# Point mutants of a minibinder against a ribonuclease P protein

The starting design is an 81-residue minibinder that lays its first strand alongside a strand of the target, the ribonuclease P protein component from Ignavibacterium. All structures and binding outcomes described here come from computation, and none has been measured.

Target sequence: MKLFSLSKYERIKEKKNIQLLIQDGSSVFSSKNSLKAIYLIQDSNEPGVKIAVGISRKAGKAVWRNKLKRIIRDAYRLNKNPLVKSAQQKNKQVLILFTSYSYNEQNNKKLHFNEIAEEVKSLLNKIEKRILGKSKGNQQSIR

Starting binder sequence: MSELIEEVLEKIEELLERYGEKNIELIDIDDSVLIEIEPPVSKELLEEIIKVLKDYGVSFVVVYNENGEIKFIFFFDEEDN

Structure prediction before any mutation:
């Protein structure tokens, strides 16, 4: 299977969750600063990861932006498992908004999947580290 | 993205050009649009953006963060419902 689809439970569907993410989320940048993620980690009885992808209209034309969104979603699906497992083990729901930062059509007319996927993977690794460090209190609160 | 949403965004982009604003970004997120505004920004421009949203019947929420950024989140009808 060359591409993976997101299930409806992997997408941020509720407008309240998008609002909370923008209001309270933290930012991390990919290793080369091409991409950015805004994320929120919360204690949850239904742990897991939900994502959205947003690309600035200034980054490129609609066709280019839609292709970049698709590549980011595919890269997430291929690399998500360590983060999803960490979120489940720590009883966390993680909301993530991926967006472009320095990456745009003018400086990247041709989209390179492997390059973008490494940047997505770096974002996921950074967020996972925040779960593992932040969830120490959750383990201590058993009972 | 619906034709309604694109028309709204085109009008907002025309406003941004008219005011010469460069610290405002329009980001489409699935069924929503985020307008990120870095202060300072004119009261007149903010009022015109809100008027466009109201004229098209678009519901919106204004979200502030601790860094003083003004963020709008537009919640549009989902065409695929």
């Amino acid at each position: 299977m060359k591409l993976f689809s997101l299930s409806k439970y992997e997408r941020i569907k509720e407008k309240k969750n998008i609002q909370l993410l923008i209001q309270d989320g933290s930012s991390v940048f990919s290793s080369k600063n091409s991409l950015k993620a805004i994320y929120l980690i919360q204690d949850s009885n239904e742990p897991g990861v939900k994502i959205a992808v947003g690309i600035s209209r200034k980054a490129g034309k609609a066709v280019w932006r839609n292709k970049l969104k698709r590549i980011i979603r595919d890269a997430y699906r291929l690399n998500k498992n360590p983060l999803v497992k960490s979120a489940q083990q720590k009883n966390k729901q993680v909301l993530i908004l991926f967006t472009s930062y320095s990456y745009n059509e003018q400086n990247n007319k041709k989209l390179h999947f492997n390059e973008i996927a490494e940047e997505v993977k770096s974002l996921l690794n950074k967020i996972e580290k925040r779960i593992l460090g932040k969830s120490k209190g959750n383990q201590q609160s058993i009972r | 993205m619906s034709e309604l949403i694109e028309e709204v965004l085109e009008k907002i982009e025309e406003l941004l050009e008219r005011y010469g604003e460069k610290n405002i970004e329009l980001i489409d997120i699935d069924d929503s649009v985020l307008i990120e505004i870095e202060p300072p920004v004119s009261k007149e421009l903010l009022e015109e953006i809100i008027k466009v949203l109201k004229d098209y019947g678009v519901s919106f929420v204004v979200v502030y963060n601790e860094n003083g950024e003004i963020k709008f989140i537009f919640f549009f009808d989902e065409e695929d419902n």

Binder Leu26 forms a backbone hydrogen bond with target Arg57, and acidic binder residues pair with the target's Arg57, Arg65, Lys69 and Arg73. The rest of the binder's sheet rests against a target helix bearing Lys15, Ile22 and Gln23. Each mutant is compared with its parent, the best design so far, and a mutation is carried forward only when the modelled interface improves.

## 1. Ile29Tyr

Binder Ile29, in the loop after the first strand, lies against target Gly54 and Leu97. With tyrosine here, the modelled interface deteriorates. The ring keeps both contacts and reaches target Val53, but may be too bulky or rigid to sit comfortably against the target's sheet.

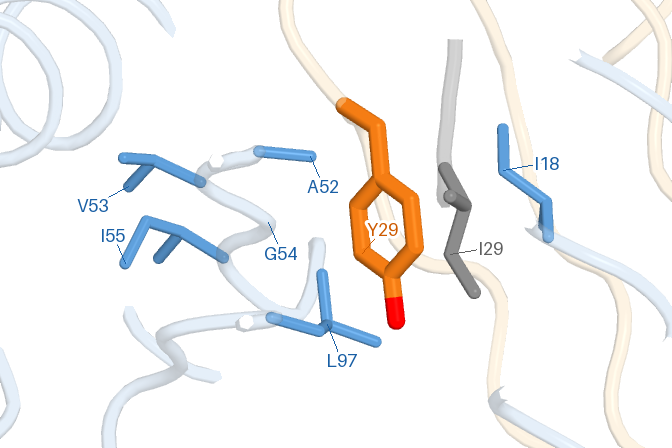
Ile29Tyr, with the old side chain in gray, the new one in orange, and target residues including Val53, Gly54 and Leu97 in blue. Only one of the repeated predictions is pictured each time, with dashes for its possible hydrogen bonds; the discussion ignores those that don't recur across predictions.

## 2. Lys71Tyr

Lys71, on the binder's fourth strand, touches target Ile22. Replacing it with tyrosine leaves the modelled interface essentially unchanged. Tyrosine meets the same isoleucine, suggesting that either side chain supplies enough nonpolar surface. New salt bridges elsewhere, to target Arg57 and Lys58, bring no evident benefit.

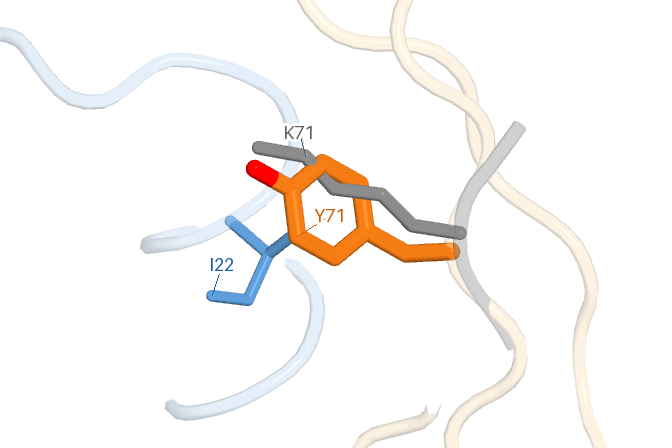
Lys71Tyr beside target Ile22.

## 3. Phe75Glu

Phe75, also on the binder's fourth strand, leans on target Lys15. The modelled interface deteriorates when it becomes glutamate. The acid still touches Lys15 but forms no salt bridge, and binder Val63 loses contact with target Gln23. Removing the ring probably changes how the sheet sits against the helix.

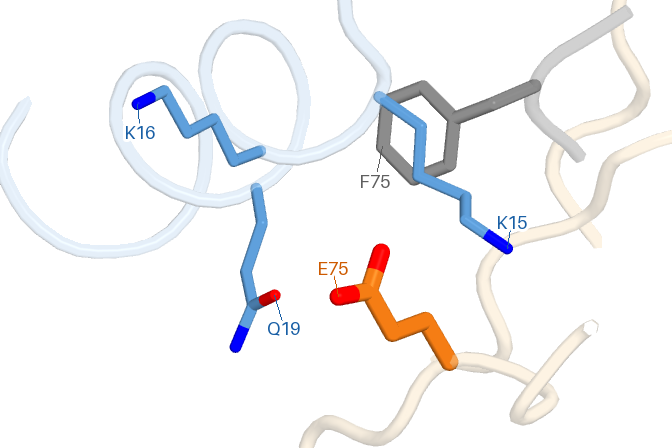
Phe75Glu near target Lys15, Lys16 and Gln19, with the parent overlaid on the mutant's pose.

## 4. Phe72Tyr

Binder Phe72, on the same strand, has no consistent contact with the target. On mutation to tyrosine, the modelled interface improves greatly, and this mutant becomes the parent. Tyr72 rests against target Ile22 and Ile38. Binder Glu25 and Asp28 gain salt bridges to target Lys58 and Arg57, respectively, while binder Glu6 loses its bridge to Arg57. The hydroxyl has no identified partner, so the gain may reflect better seating of the ring and the surrounding sheet.

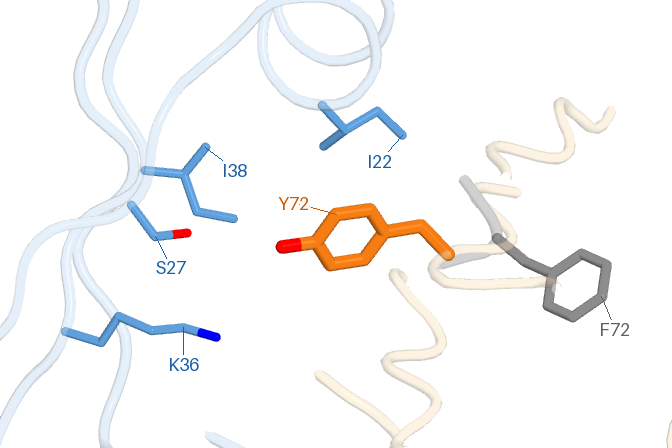
Phe72Tyr among target Ile22, Ser27, Lys36 and Ile38, with the parent overlaid on the mutant's pose.

## 5. Ser32Tyr

Ser32 occupies the loop between the binder's first two strands and touches target Lys15. With tyrosine in its place, the modelled interface deteriorates. Tyr32 hydrogen-bonds to the backbone of target Lys13, but binder Asp31 and Phe74 lose hold of Lys15, and binder Ile29 leaves target Ile18. Accommodating the ring seems to cost more than the new bond returns.

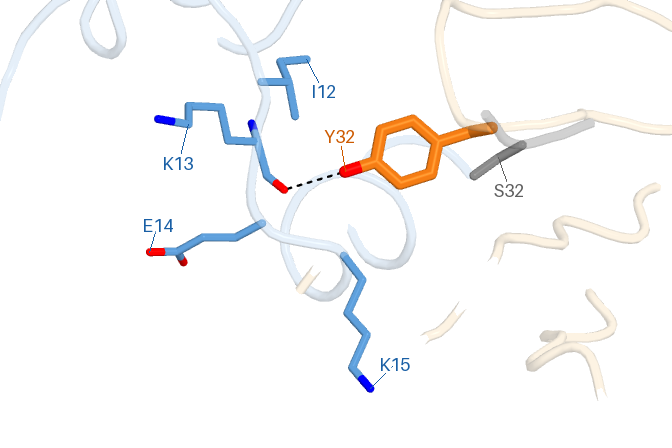
Ser32Tyr beside target Ile12, Lys13, Glu14 and Lys15.

## 6. Ser32Gly

The same binder serine, in contact with target Lys15, is changed to glycine. The modelled interface deteriorates. Gly32 makes no lasting contact, and the salt bridge from binder Asp31 to Lys15 disappears. Serine may support a loop shape that glycine loosens and tyrosine distorts.

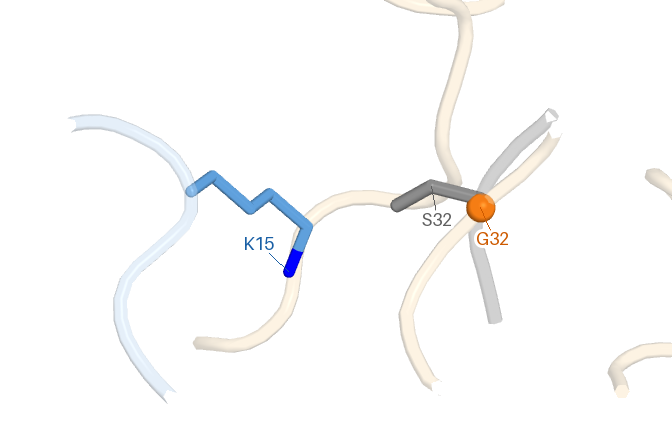
Ser32Gly near target Lys15.

## 7. Phe76Trp

Phe76, on the binder's fourth strand, sits against target Lys15. Tryptophan improves the modelled interface and is carried forward. The contacts stay the same and so do not explain the gain, although the larger ring may cover more of the lysine's hydrocarbon chain or interact better with its charge.

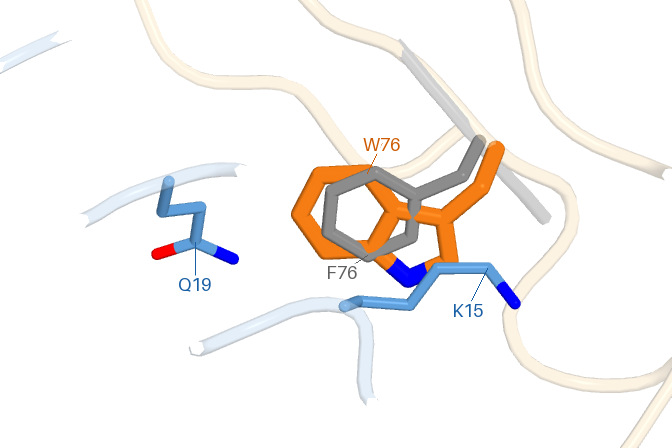
Phe76Trp beside target Lys15 and Gln19.

## 8. Val63His

Val63, on the binder's third strand, contacts target Ile22 and Gln23. The modelled interface is about the same with histidine. His63 retains only Gln23, and several contacts shift elsewhere, with a salt bridge gained at target Lys69 and another lost at target Lys36. These changes may roughly cancel.

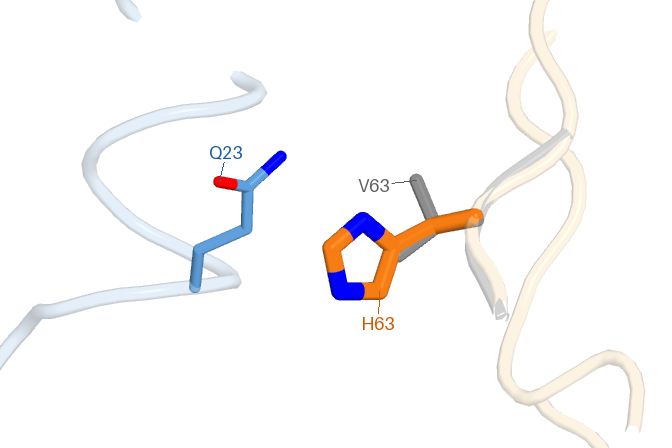
Val63His next to target Gln23, with the parent overlaid on the mutant's pose.

## 9. Ile29Met

In the current parent, binder Ile29 touches target Ile18 and Leu97. When it becomes methionine, the modelled interface improves, giving a new parent. Met29 keeps both partners, while binder Asp28 moves its salt bridge from target Arg57 to Lys69, and binder Asp30 also settles against that lysine. A flexible, unbranched chain plausibly fits this hydrophobic patch better than isoleucine or tyrosine, letting the flanking acids approach Lys69.

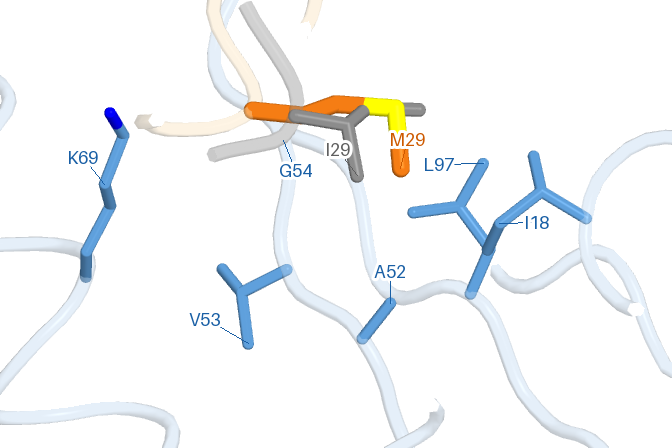
Ile29Met among target residues including Ile18, Lys69 and Leu97.

## 10. Asp28Leu

Asp28, on the binder's first strand, forms salt bridges with target Arg65 and Lys69 and a backbone hydrogen bond with target Ile55. Leucine makes no appreciable difference to the modelled interface. It gives up the bridges but keeps the backbone bond and lies against target Arg57. That packing, with a new bridge from binder Asp30 to target Arg11, may compensate.

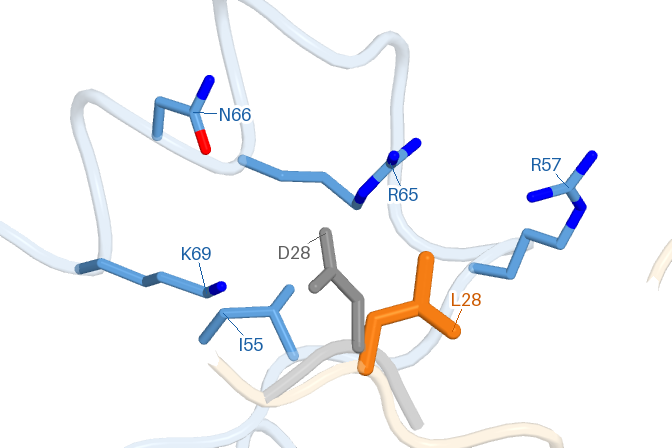
Asp28Leu with target Ile55, Arg57, Arg65 and Lys69.

## 11. Lys51Glu

Lys51, on the binder's second helix, has no regular partner on the target. After charge reversal to glutamate, the modelled interface holds steady. Glu51 finds no partner either, and is probably too distant to benefit from the target's positive charge.

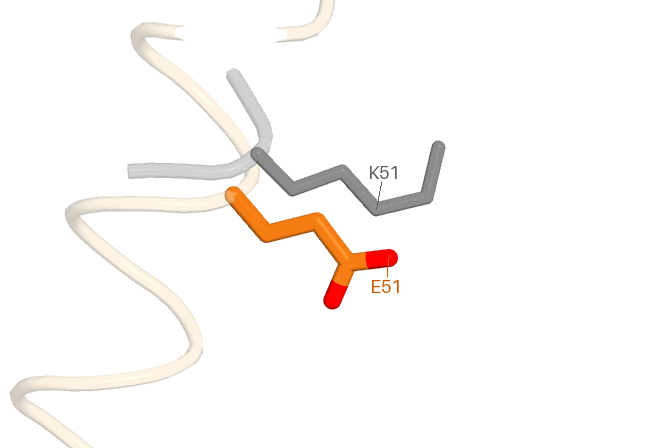
Lys51Glu, with no target residue near enough to show.

## 12. Phe74Trp

From the binder's fourth strand, Phe74 spans target Lys15, Ile18 and Ile22. The modelled interface neither improves nor deteriorates with tryptophan. The new ring covers the same residues, suggesting that phenylalanine is already large enough. Binder Asp31 loses its bridge to Lys15, so that loss alone may not explain the Ser32 mutants.

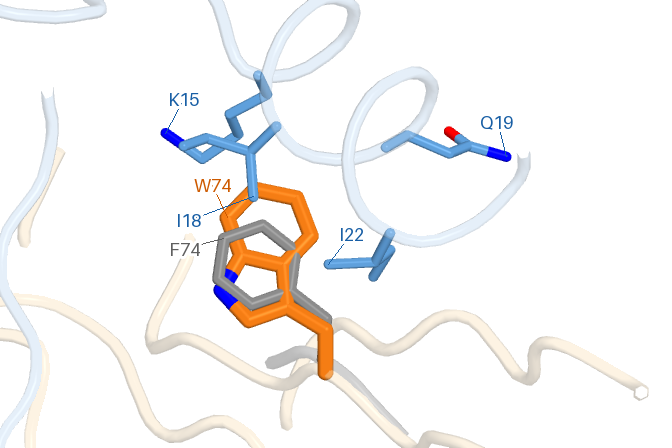
Phe74Trp against target Lys15, Ile18, Gln19 and Ile22.

## 13. Glu10Phe

Glu10, on the binder's first helix, makes no sustained target contact. Substituting phenylalanine leaves the modelled interface much as it was. The ring also fails to engage the target, apparently having nothing within reach.

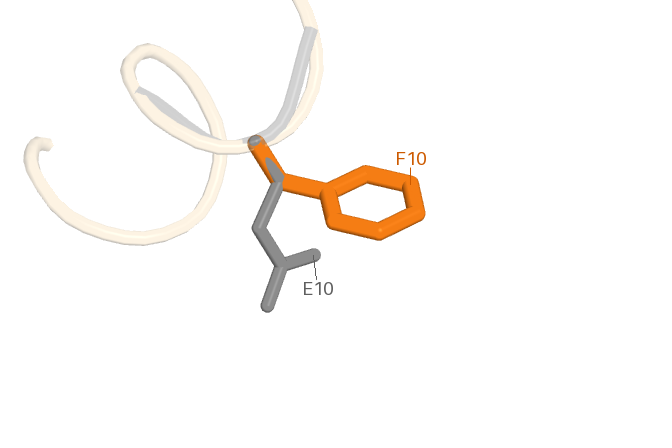
Glu10Phe, with no target residue close enough to appear.

## 14. Leu9Arg

Leu9, on the same binder helix, rests against target Arg57. With arginine at this position, the modelled interface deteriorates. Arg9 still touches Arg57, bringing like charges together, and binder Asp28 switches from target Lys69 back to Arg57. Repulsion is the likely cause.

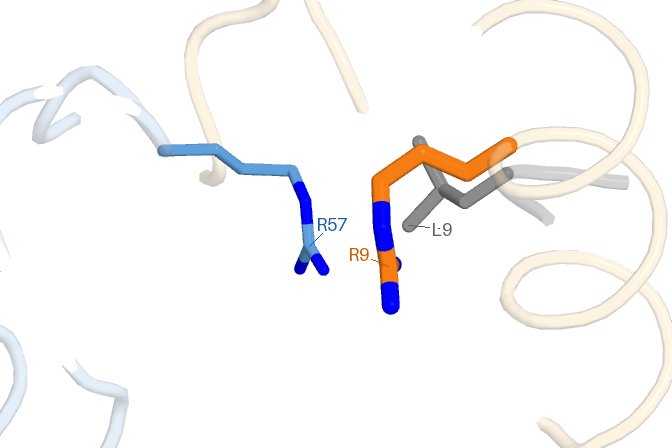
Leu9Arg beside target Arg57.

## 15. Phe74Ile

Binder Phe74, which covers target Lys15, Ile18 and Ile22, is changed to isoleucine. The modelled interface deteriorates. Ile74 keeps both isoleucine contacts and adds target Gln19, but no longer reaches Lys15. Since tryptophan is tolerated, a broad aromatic face extending to that lysine appears to matter.

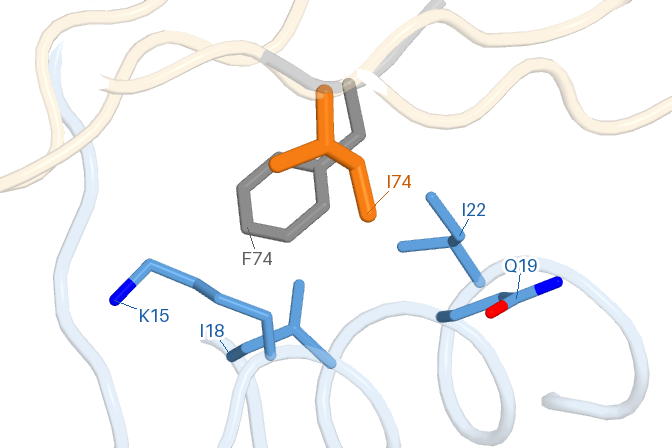
Phe74Ile against target Lys15, Ile18, Gln19 and Ile22.

## 16. Val63Ile

Binder Val63 meets Ile22 and Gln23 on the target helix. Isoleucine yields a modelled interface comparable to the parent's. It keeps both contacts, and binder Glu25 gains a salt bridge to target Lys58. Like the histidine mutant, this suggests a permissive position.

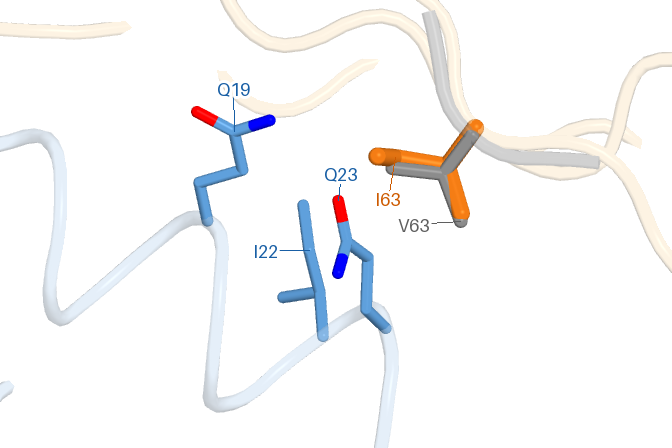
Val63Ile near target Gln19, Ile22 and Gln23.

## 17. Lys51Gln

Binder Lys51, which stands clear of the target on the second helix, becomes neutral glutamine. The modelled interface is effectively unaltered. Gln51 stays out of contact too, consistent with charge mattering little here.

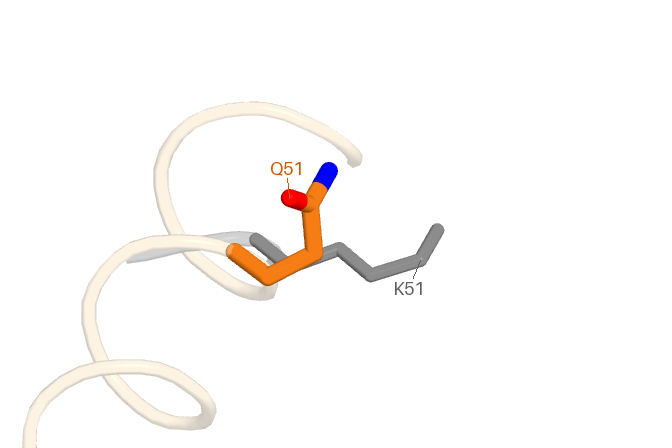
Lys51Gln, with no target residue within drawing range.

## The best design and what the predictions favor

The best design combines Phe72Tyr, Phe76Trp and Ile29Met. Its modelled interface is greatly improved over the start and is predicted with confidence.

Final binder sequence: MSELIEEVLEKIEELLERYGEKNIELIDMDDSVLIEIEPPVSKELLEEIIKVLKDYGVSFVVVYNENGEIKYIFFWDEEDN

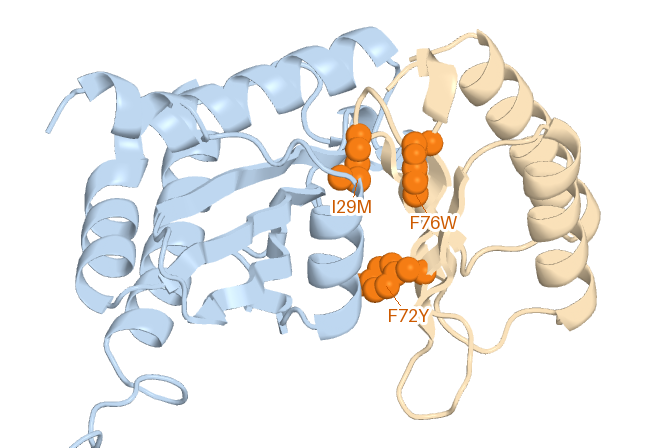
The final complex, with the target in pale blue, the binder in pale orange and the side chains that differ from the start as orange spheres.

The predictions favor a binder that pairs its first strand with the backbone of target Ile55 and Arg57 and covers the target helix from Lys15 to Ile22 with aromatic side chains. On the binder, they favor tyrosine at 72 against target Ile22 and Ile38, phenylalanine or tryptophan at 74, and tryptophan at 76 against target Lys15. Flexible methionine suits binder position 29, facing target Ile18 and Leu97. Around this core, binder Glu13, Asp28, Asp30, Asp31 and Glu36 complement the target's basic residues, although leucine can replace Asp28.

The predictions disfavor a positive charge at binder position 9, tyrosine at 29, tyrosine or glycine in place of Ser32, and loss of the ring at 74 or 75. Binder positions 10, 51, 63 and 71 tolerate the substitutions tried but show no predicted gain from them.